The target is the bacterial hydrogenase maturation factor HypA.

Target sequence: MHELYIAQSIISSVKKSLPNNVTADQVTHVRVEAGQLDAVVDETLIFLFDAIKAESGLSAATLTVEIIPVRCRCKACAHEFTLDLPIFLCPQCGSGDVDLLQGRGIRLTGIKADVEED

Starting binder: QKKKTQFIYVDVDLKEAEEEEEESEEEELKLLVKILRRLLKQNPDKEERMKIIRFFERYGRRNGFDDFFLIVLRQ

This is the structural model for those sequences.
């Protein structure tokens, strides 16, 4: 996983998502969700974001990364469970036929900005 | 004062965009070198410079750039 590419993608996506009344220097907070399966090192991603943000006008922005835990549901017995290790087996019945309910995907989910009224 | 907080709620897939526009390893290395040099110029304190160097060394090893750091320092 190359956190530098993710940090660049965050910056690009933030700038594309800003409404006309918001400039990059007004952004104070950026929120990203990263699935547990994506194996993102959140401290590394934050460091690299901080290292490159000024070149794109995001000098005031702070990045927060939330790691979303894996949740599964067994198709055979309907048991819902979480994983500590990447072993996709139902702990109740031993079936390998499981659905992934969450825990994969890296998403930009929120931006906060301090803007001027009227 | 004319300030208020504006919340912008989005749902943007970052991994999909990354996969479509993935740079070559050579381009990533050039960017890493540029960032490292800038951070070292901005941080004259020896202890902070060593922390920055160790970060990039670890990042390089984890991502397949085992020797890039040594090459950068020799230039």

All structures and binding outcomes here are computed predictions, not measurements.

Binder Leu14 sits against HypA's Ser9, Ile10, Val32 and Ile106 to Leu108, and binder Phe55 against HypA's Thr44, Phe47 and Leu48. What follows from mutating Leu14 to Phe and Phe55 to Tyr?

A large predicted loss. The mutant cannot be placed reliably on the target. Either larger side chain might crowd its site.

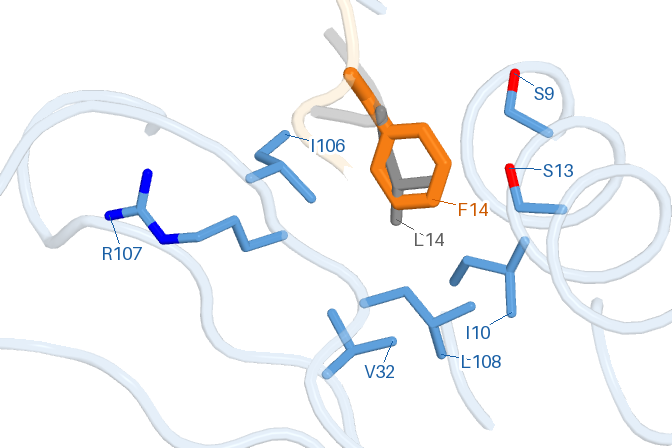
Leu14 to Phe near target Ile10, Val32, Ile106 and Leu108, with the old side chain gray, the new one orange and target residues blue. Here and below, any dashes link polar atoms that lie close in one sampled model; the text follows the consensus of the predictions, so the two can differ.

In the binder's first helix, Glu18 grazes target Met1 and Glu21 has no lasting contact. What about Glu18 to Val with Glu21 to Val?

The predicted effect is positive, and this mutant becomes the current lead. Val18 meets target Met1, Tyr5 and Ile6, while Val21 meets target Tyr5 and Gln8. Valine probably suits this largely nonpolar patch better than charged glutamate does.

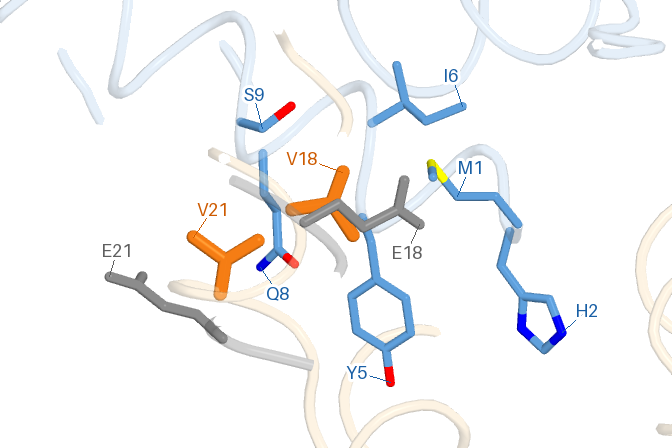
Glu18 to Val and Glu21 to Val beside target Met1, Tyr5, Ile6 and Gln8.

Binder Leu14 lies between HypA's first helix and a strand, and Glu20 now forms a salt bridge with target Lys16. How do Leu14 to Ile and Glu20 to Ala fare?

Predicted binding is about the same, so the current lead stays. Ile14 keeps most of leucine's contacts. Ala20 gives up the salt bridge, which appears dispensable.

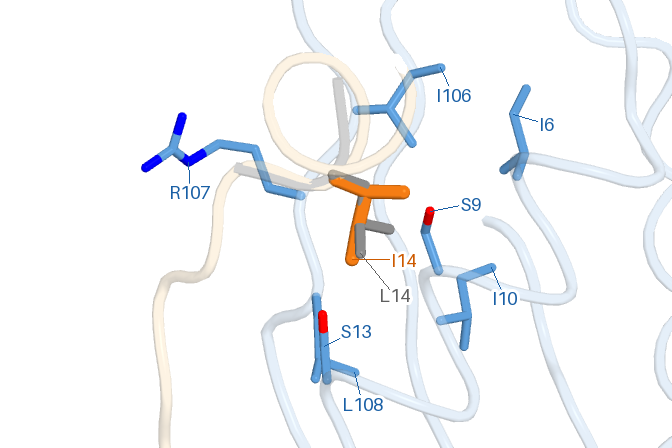
Leu14 to Ile among target Ser9, Ile10, Ile106 and Leu108.

Binder Gln6 hydrogen-bonds to target Asn21 and touches Val115, while Ile35 rests on target Ile52. What do Gln6 to Asp and Ile35 to Leu do?

They bring a predicted loss. Asp6 keeps the backbone bond to target Ala113 but loses both other contacts, whereas Leu35 holds target Ile52 and adds Ala51. The shorter, charged aspartate seems the likelier cause.

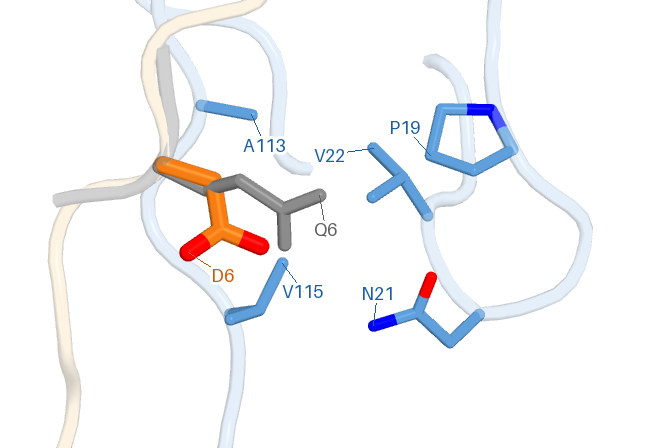
Gln6 to Asp near target Asn21, Ala113 and Val115.

Binder Ile8 contacts target Pro19 and Ile111, and Val10 contacts target Leu108 and Thr109. What comes of Ile8 to Ala with Val10 to Thr?

The predicted effect is negative. Thr10 preserves valine's contacts, but Ala8 retains only its backbone bond to target Ile111, suggesting that nonpolar bulk at position 8 matters.

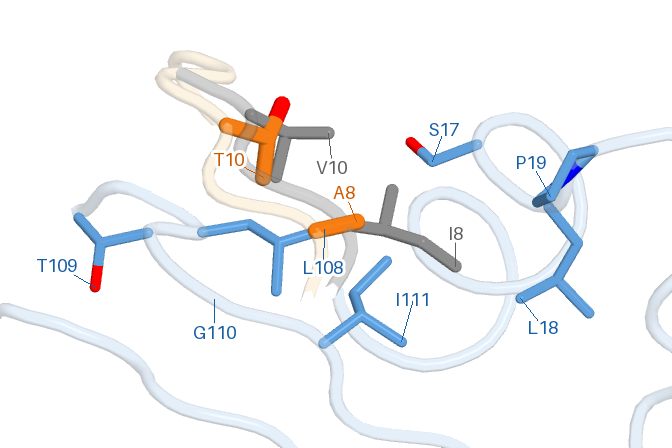
Ile8 to Ala and Val10 to Thr with target Pro19, Leu108, Thr109 and Ile111.

Binder Tyr9 brushes target Thr109, and Glu23 bonds through its backbone to target Tyr5. Where do Tyr9 to Glu and Glu23 to Met leave the design?

Roughly level in predicted binding, and neither is kept. Glu9 remains peripheral. Met23 retains the backbone bond and also leans on target Tyr5, to no evident benefit.

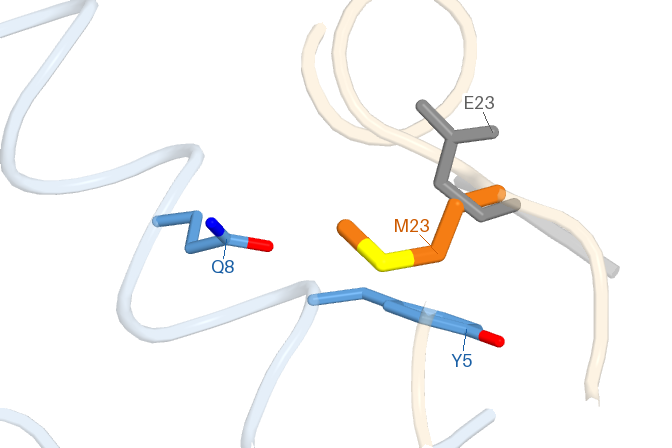
Glu23 to Met beside target Tyr5 and Gln8.

Binder Lys4 lies along target Val115 and Glu117, and Val12 against target Leu108. What is the effect of Lys4 to Arg and Val12 to Leu?

A predicted gain makes this the current lead. Arg4 adds a salt bridge to target Glu117, Leu12 keeps only the backbone bond to target Leu108, and binder Ile8 reaches target Vall22's side of the site. A few other contacts disappear, so the source of the gain is unclear.

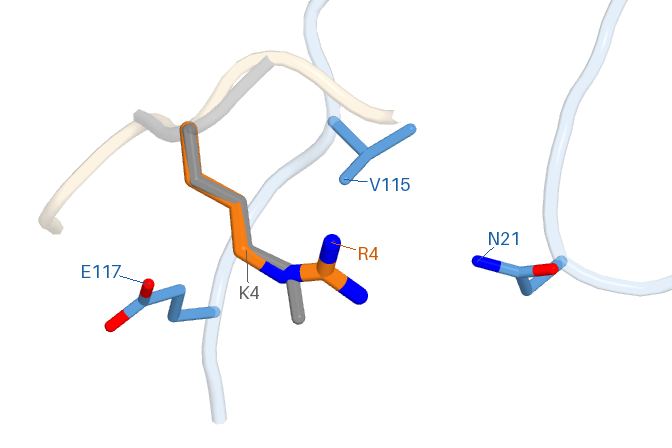
Lys4 to Arg near target Val115 and Glu117.

Binder Asp13 skims target Ile106 and Arg107, while Val18 now touches target Ile6. What happens with Asp13 to Ser and Val18 to Gly?

The predicted loss is large. Ser13 stays marginal, Gly18 makes no stable contact, and neighboring binder residues let go of target Tyr5 and Ser9. Glycine removes a nonpolar side chain and may also loosen the helix.

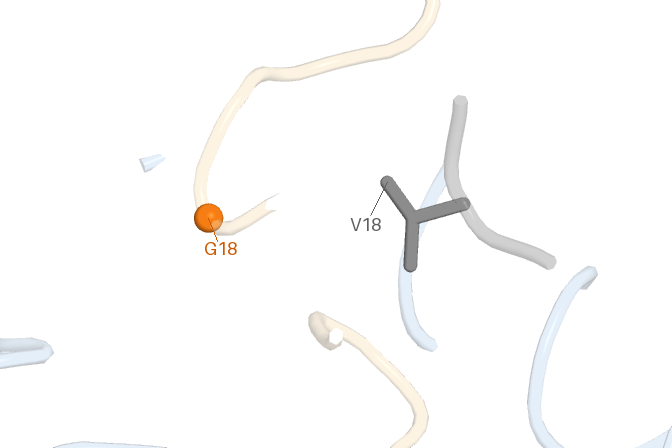
Val18 to Gly, with the earlier binder superimposed on the new pose.

Binder Thr5 touches target Lys112 and hydrogen-bonds to Asp114, and Asp11 forms a salt bridge with target Arg107. How about Thr5 to Ile with Asp11 to Asn?

This mutant shows a predicted loss. Ile5 still touches target Lys112 but cannot bond to Asp114, and Asn11 offers target Arg107 a hydrogen bond without the opposite charge. Either missing polar interaction could be responsible.

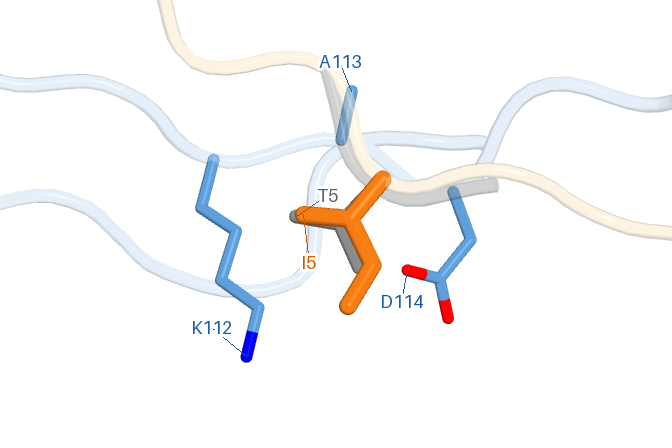
Thr5 to Ile beside target Lys112 and Asp114.

Binder Phe7 leans on target Lys112, and Phe55 on target Thr44, Phe47 and Leu48. What results from Phe7 to Trp and Phe55 to Tyr?

The predicted effect is strongly negative. Trp7 keeps its contact, but Tyr55 holds only target Phe47. Both mutants carrying Tyr55 fare badly, suggesting that its hydroxyl fits this nonpolar patch poorly, though neither isolates it.

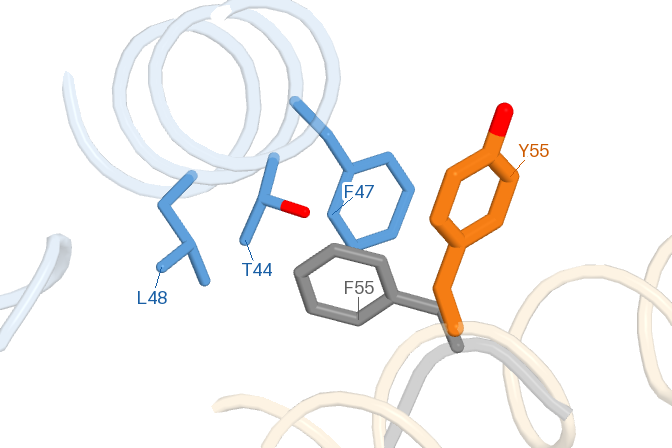
Phe55 to Tyr with target Thr44, Phe47 and Leu48.

Binder Ala17 touches target Ser9, and the Glu23 backbone bonds to target Tyr5. How does a mutant with Ala17 to Phe and Glu23 to Asp compare?

It gives a predicted loss. Phe17 extends to target Ser13 and Lys16, and Asp23 keeps the backbone bond, so the contacts do not explain the result.

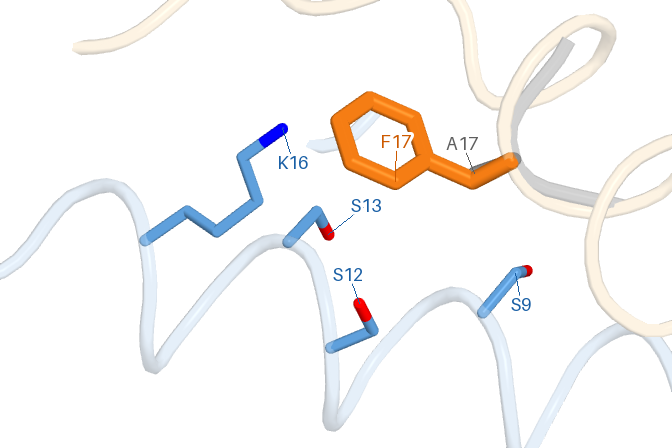
Ala17 to Phe near target Ser9, Ser13 and Lys16.

Binder Val21 sits on target Tyr5 and Gln8, and Asn63 on target His2. What do Val21 to His and Asn63 to Gln bring?

Little predicted change, and the current lead stands. His21 adds contact with target Ser9 and a hydrogen bond to Ser12, while Gln63 bonds to target His2. Such bonds may merely replace ones made with water.

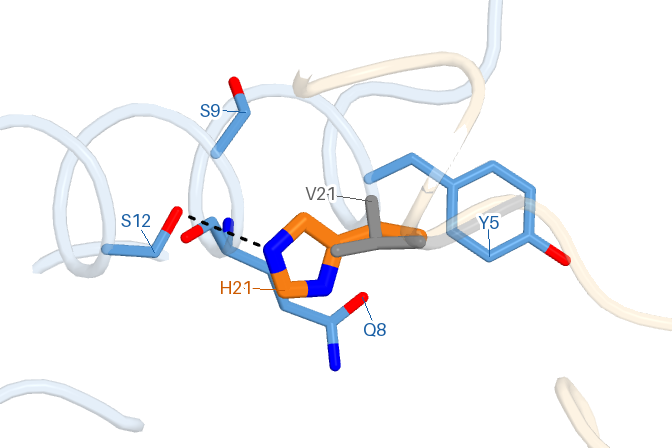
Val21 to His among target Tyr5, Gln8, Ser9 and Ser12.

Binder Gln1 hardly reaches target Glu116 and Glu117, and Asn63 still rests on target His2. What about Gln1 to Asn with Asn63 to Tyr?

The pair yields a predicted gain and joins the current lead. Tyr63 stays against target His2 and hydrogen-bonds to Glu3. Since Asn1 has no lasting contact, the tyrosine is the likelier contributor.

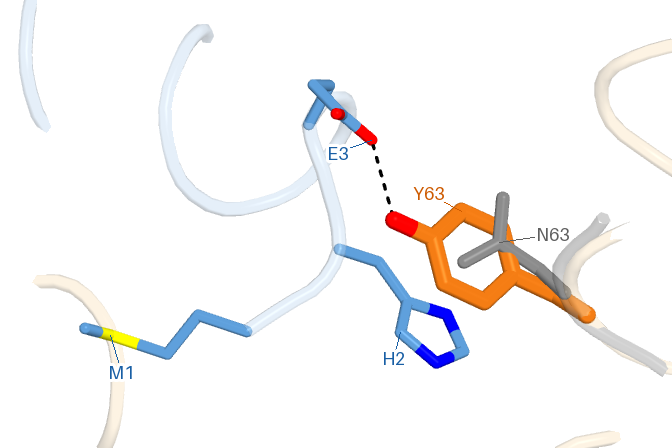
Asn63 to Tyr beside target Met1, His2 and Glu3.

Binder Arg4 has a salt bridge to target Glu117, and Asp13 now has one to target Arg107. What follows from Arg4 to Ile and Asp13 to Ser?

The predicted effect is about neutral, and neither is adopted. Both bridges vanish, but Ile4 keeps the backbone bond to target Val115 and lies against Val115 and Glu117. Ser13 appears tolerated, which points to Gly18 as the cause of their earlier joint loss.

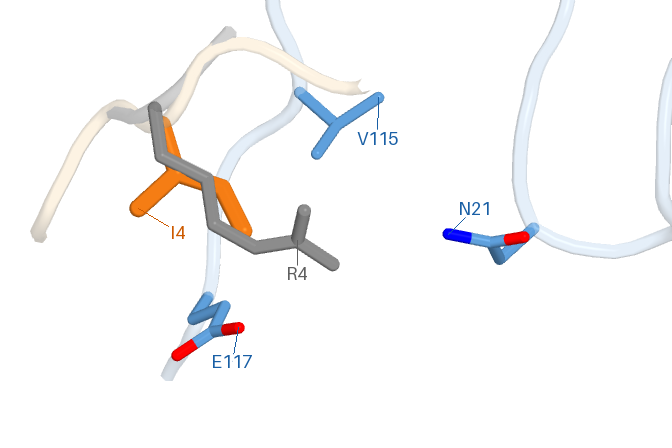
Arg4 to Ile near target Val115 and Glu117.

With binder Arg4 on target Val115 and Glu117, and Tyr9 lacking a steady partner, how do Arg4 to Ile and Tyr9 to Asn fare?

Predicted binding hardly moves, leaving the current lead in place. Ile4 again keeps everything but the salt bridge, and Asn9 stays unengaged. Neither the charge at 4 nor the ring at 9 seems essential.

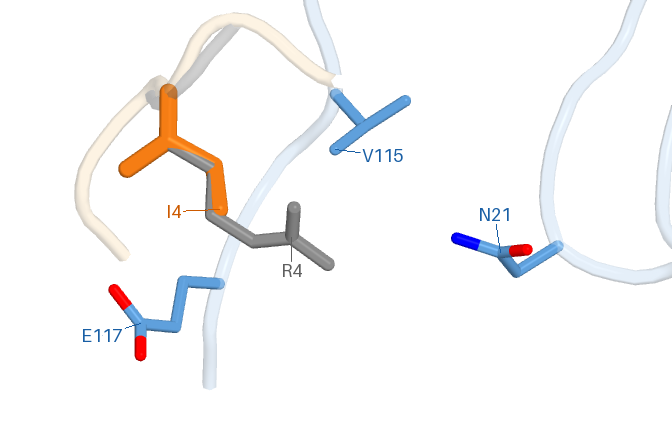
Arg4 to Ile with target Asn21, Val115 and Glu117.

Binder Val10 touches target Leu108 and Thr109, and Val18 covers target Met1, Tyr5 and Ile6. What happens with Val10 to Ala and Val18 to Gly?

A large predicted loss follows, with no dependable bound arrangement to inspect. The result echoes the other Gly18 mutant, consistent with lost packing or a less stable helix.

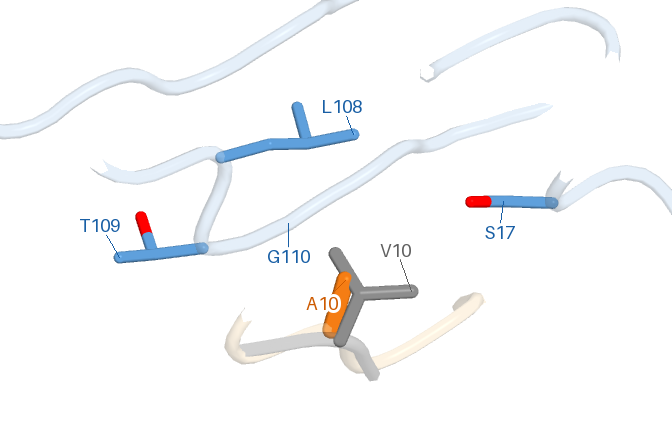
Val10 to Ala near target Leu108 and Thr109.

Binder Gln6 bonds to target Asn21, and Val10 rests on target Leu108 and Thr109. What is the effect of Gln6 to Ile with Val10 to Ala?

The predicted effect is negative. Ala10 keeps its contacts and regains a backbone bond to target Thr109. Ile6 lies against target Ala113 and Val115 but, like Asp6, loses the bond to target Asn21, a plausible cause in both mutants.

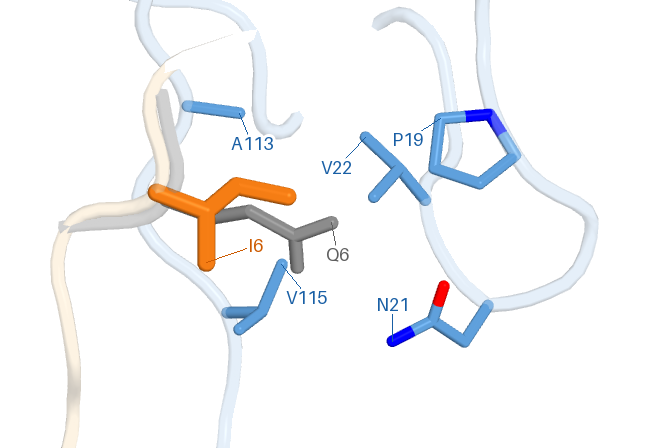
Gln6 to Ile beside target Asn21, Ala113 and Val115.

The best design overall carries Gln1 to Asn, Lys4 to Arg, Val12 to Leu, Glu18 to Val, Glu21 to Val and Asn63 to Tyr. It shows a large predicted gain over the start, with a confidently modelled interface.

Final binder: NKKRTQFIYVDLDLKEAVEEVEESEEEELKLLVKILRRLLKQNPDKEERMKIIRFFERYGRRYGFDDFFLIVLRQ

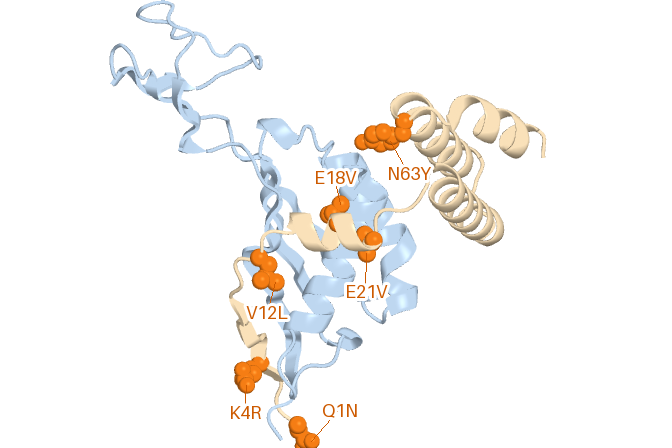
The final complex, with HypA pale blue, the binder pale orange and side chains that differ from the start as orange spheres.

The predictions favor a binder that pairs its backbone with HypA's Ile106 to Glu117 stretch. Along that pairing they favor glutamine at binder position 6 for target Asn21, nonpolar bulk at 8, and probably valine at 10, a hydrogen-bonding residue at 5 and an acid at 11. Positions 4, 9 and 13 appear more permissive.

Against HypA's N-terminus and helices, they favor leucine or isoleucine at binder position 14, valine at 18, valine or histidine at 21, phenylalanine at 55 and tyrosine at 63. Binder Leu31, Leu32, Leu39, Phe56 and Tyr59 also supply packing, though none is varied.

Because the mutations come in pairs, each preference is an inference. The predictions argue most strongly against glycine at 18 and tyrosine at 55, and more tentatively against phenylalanine at 14 or 17.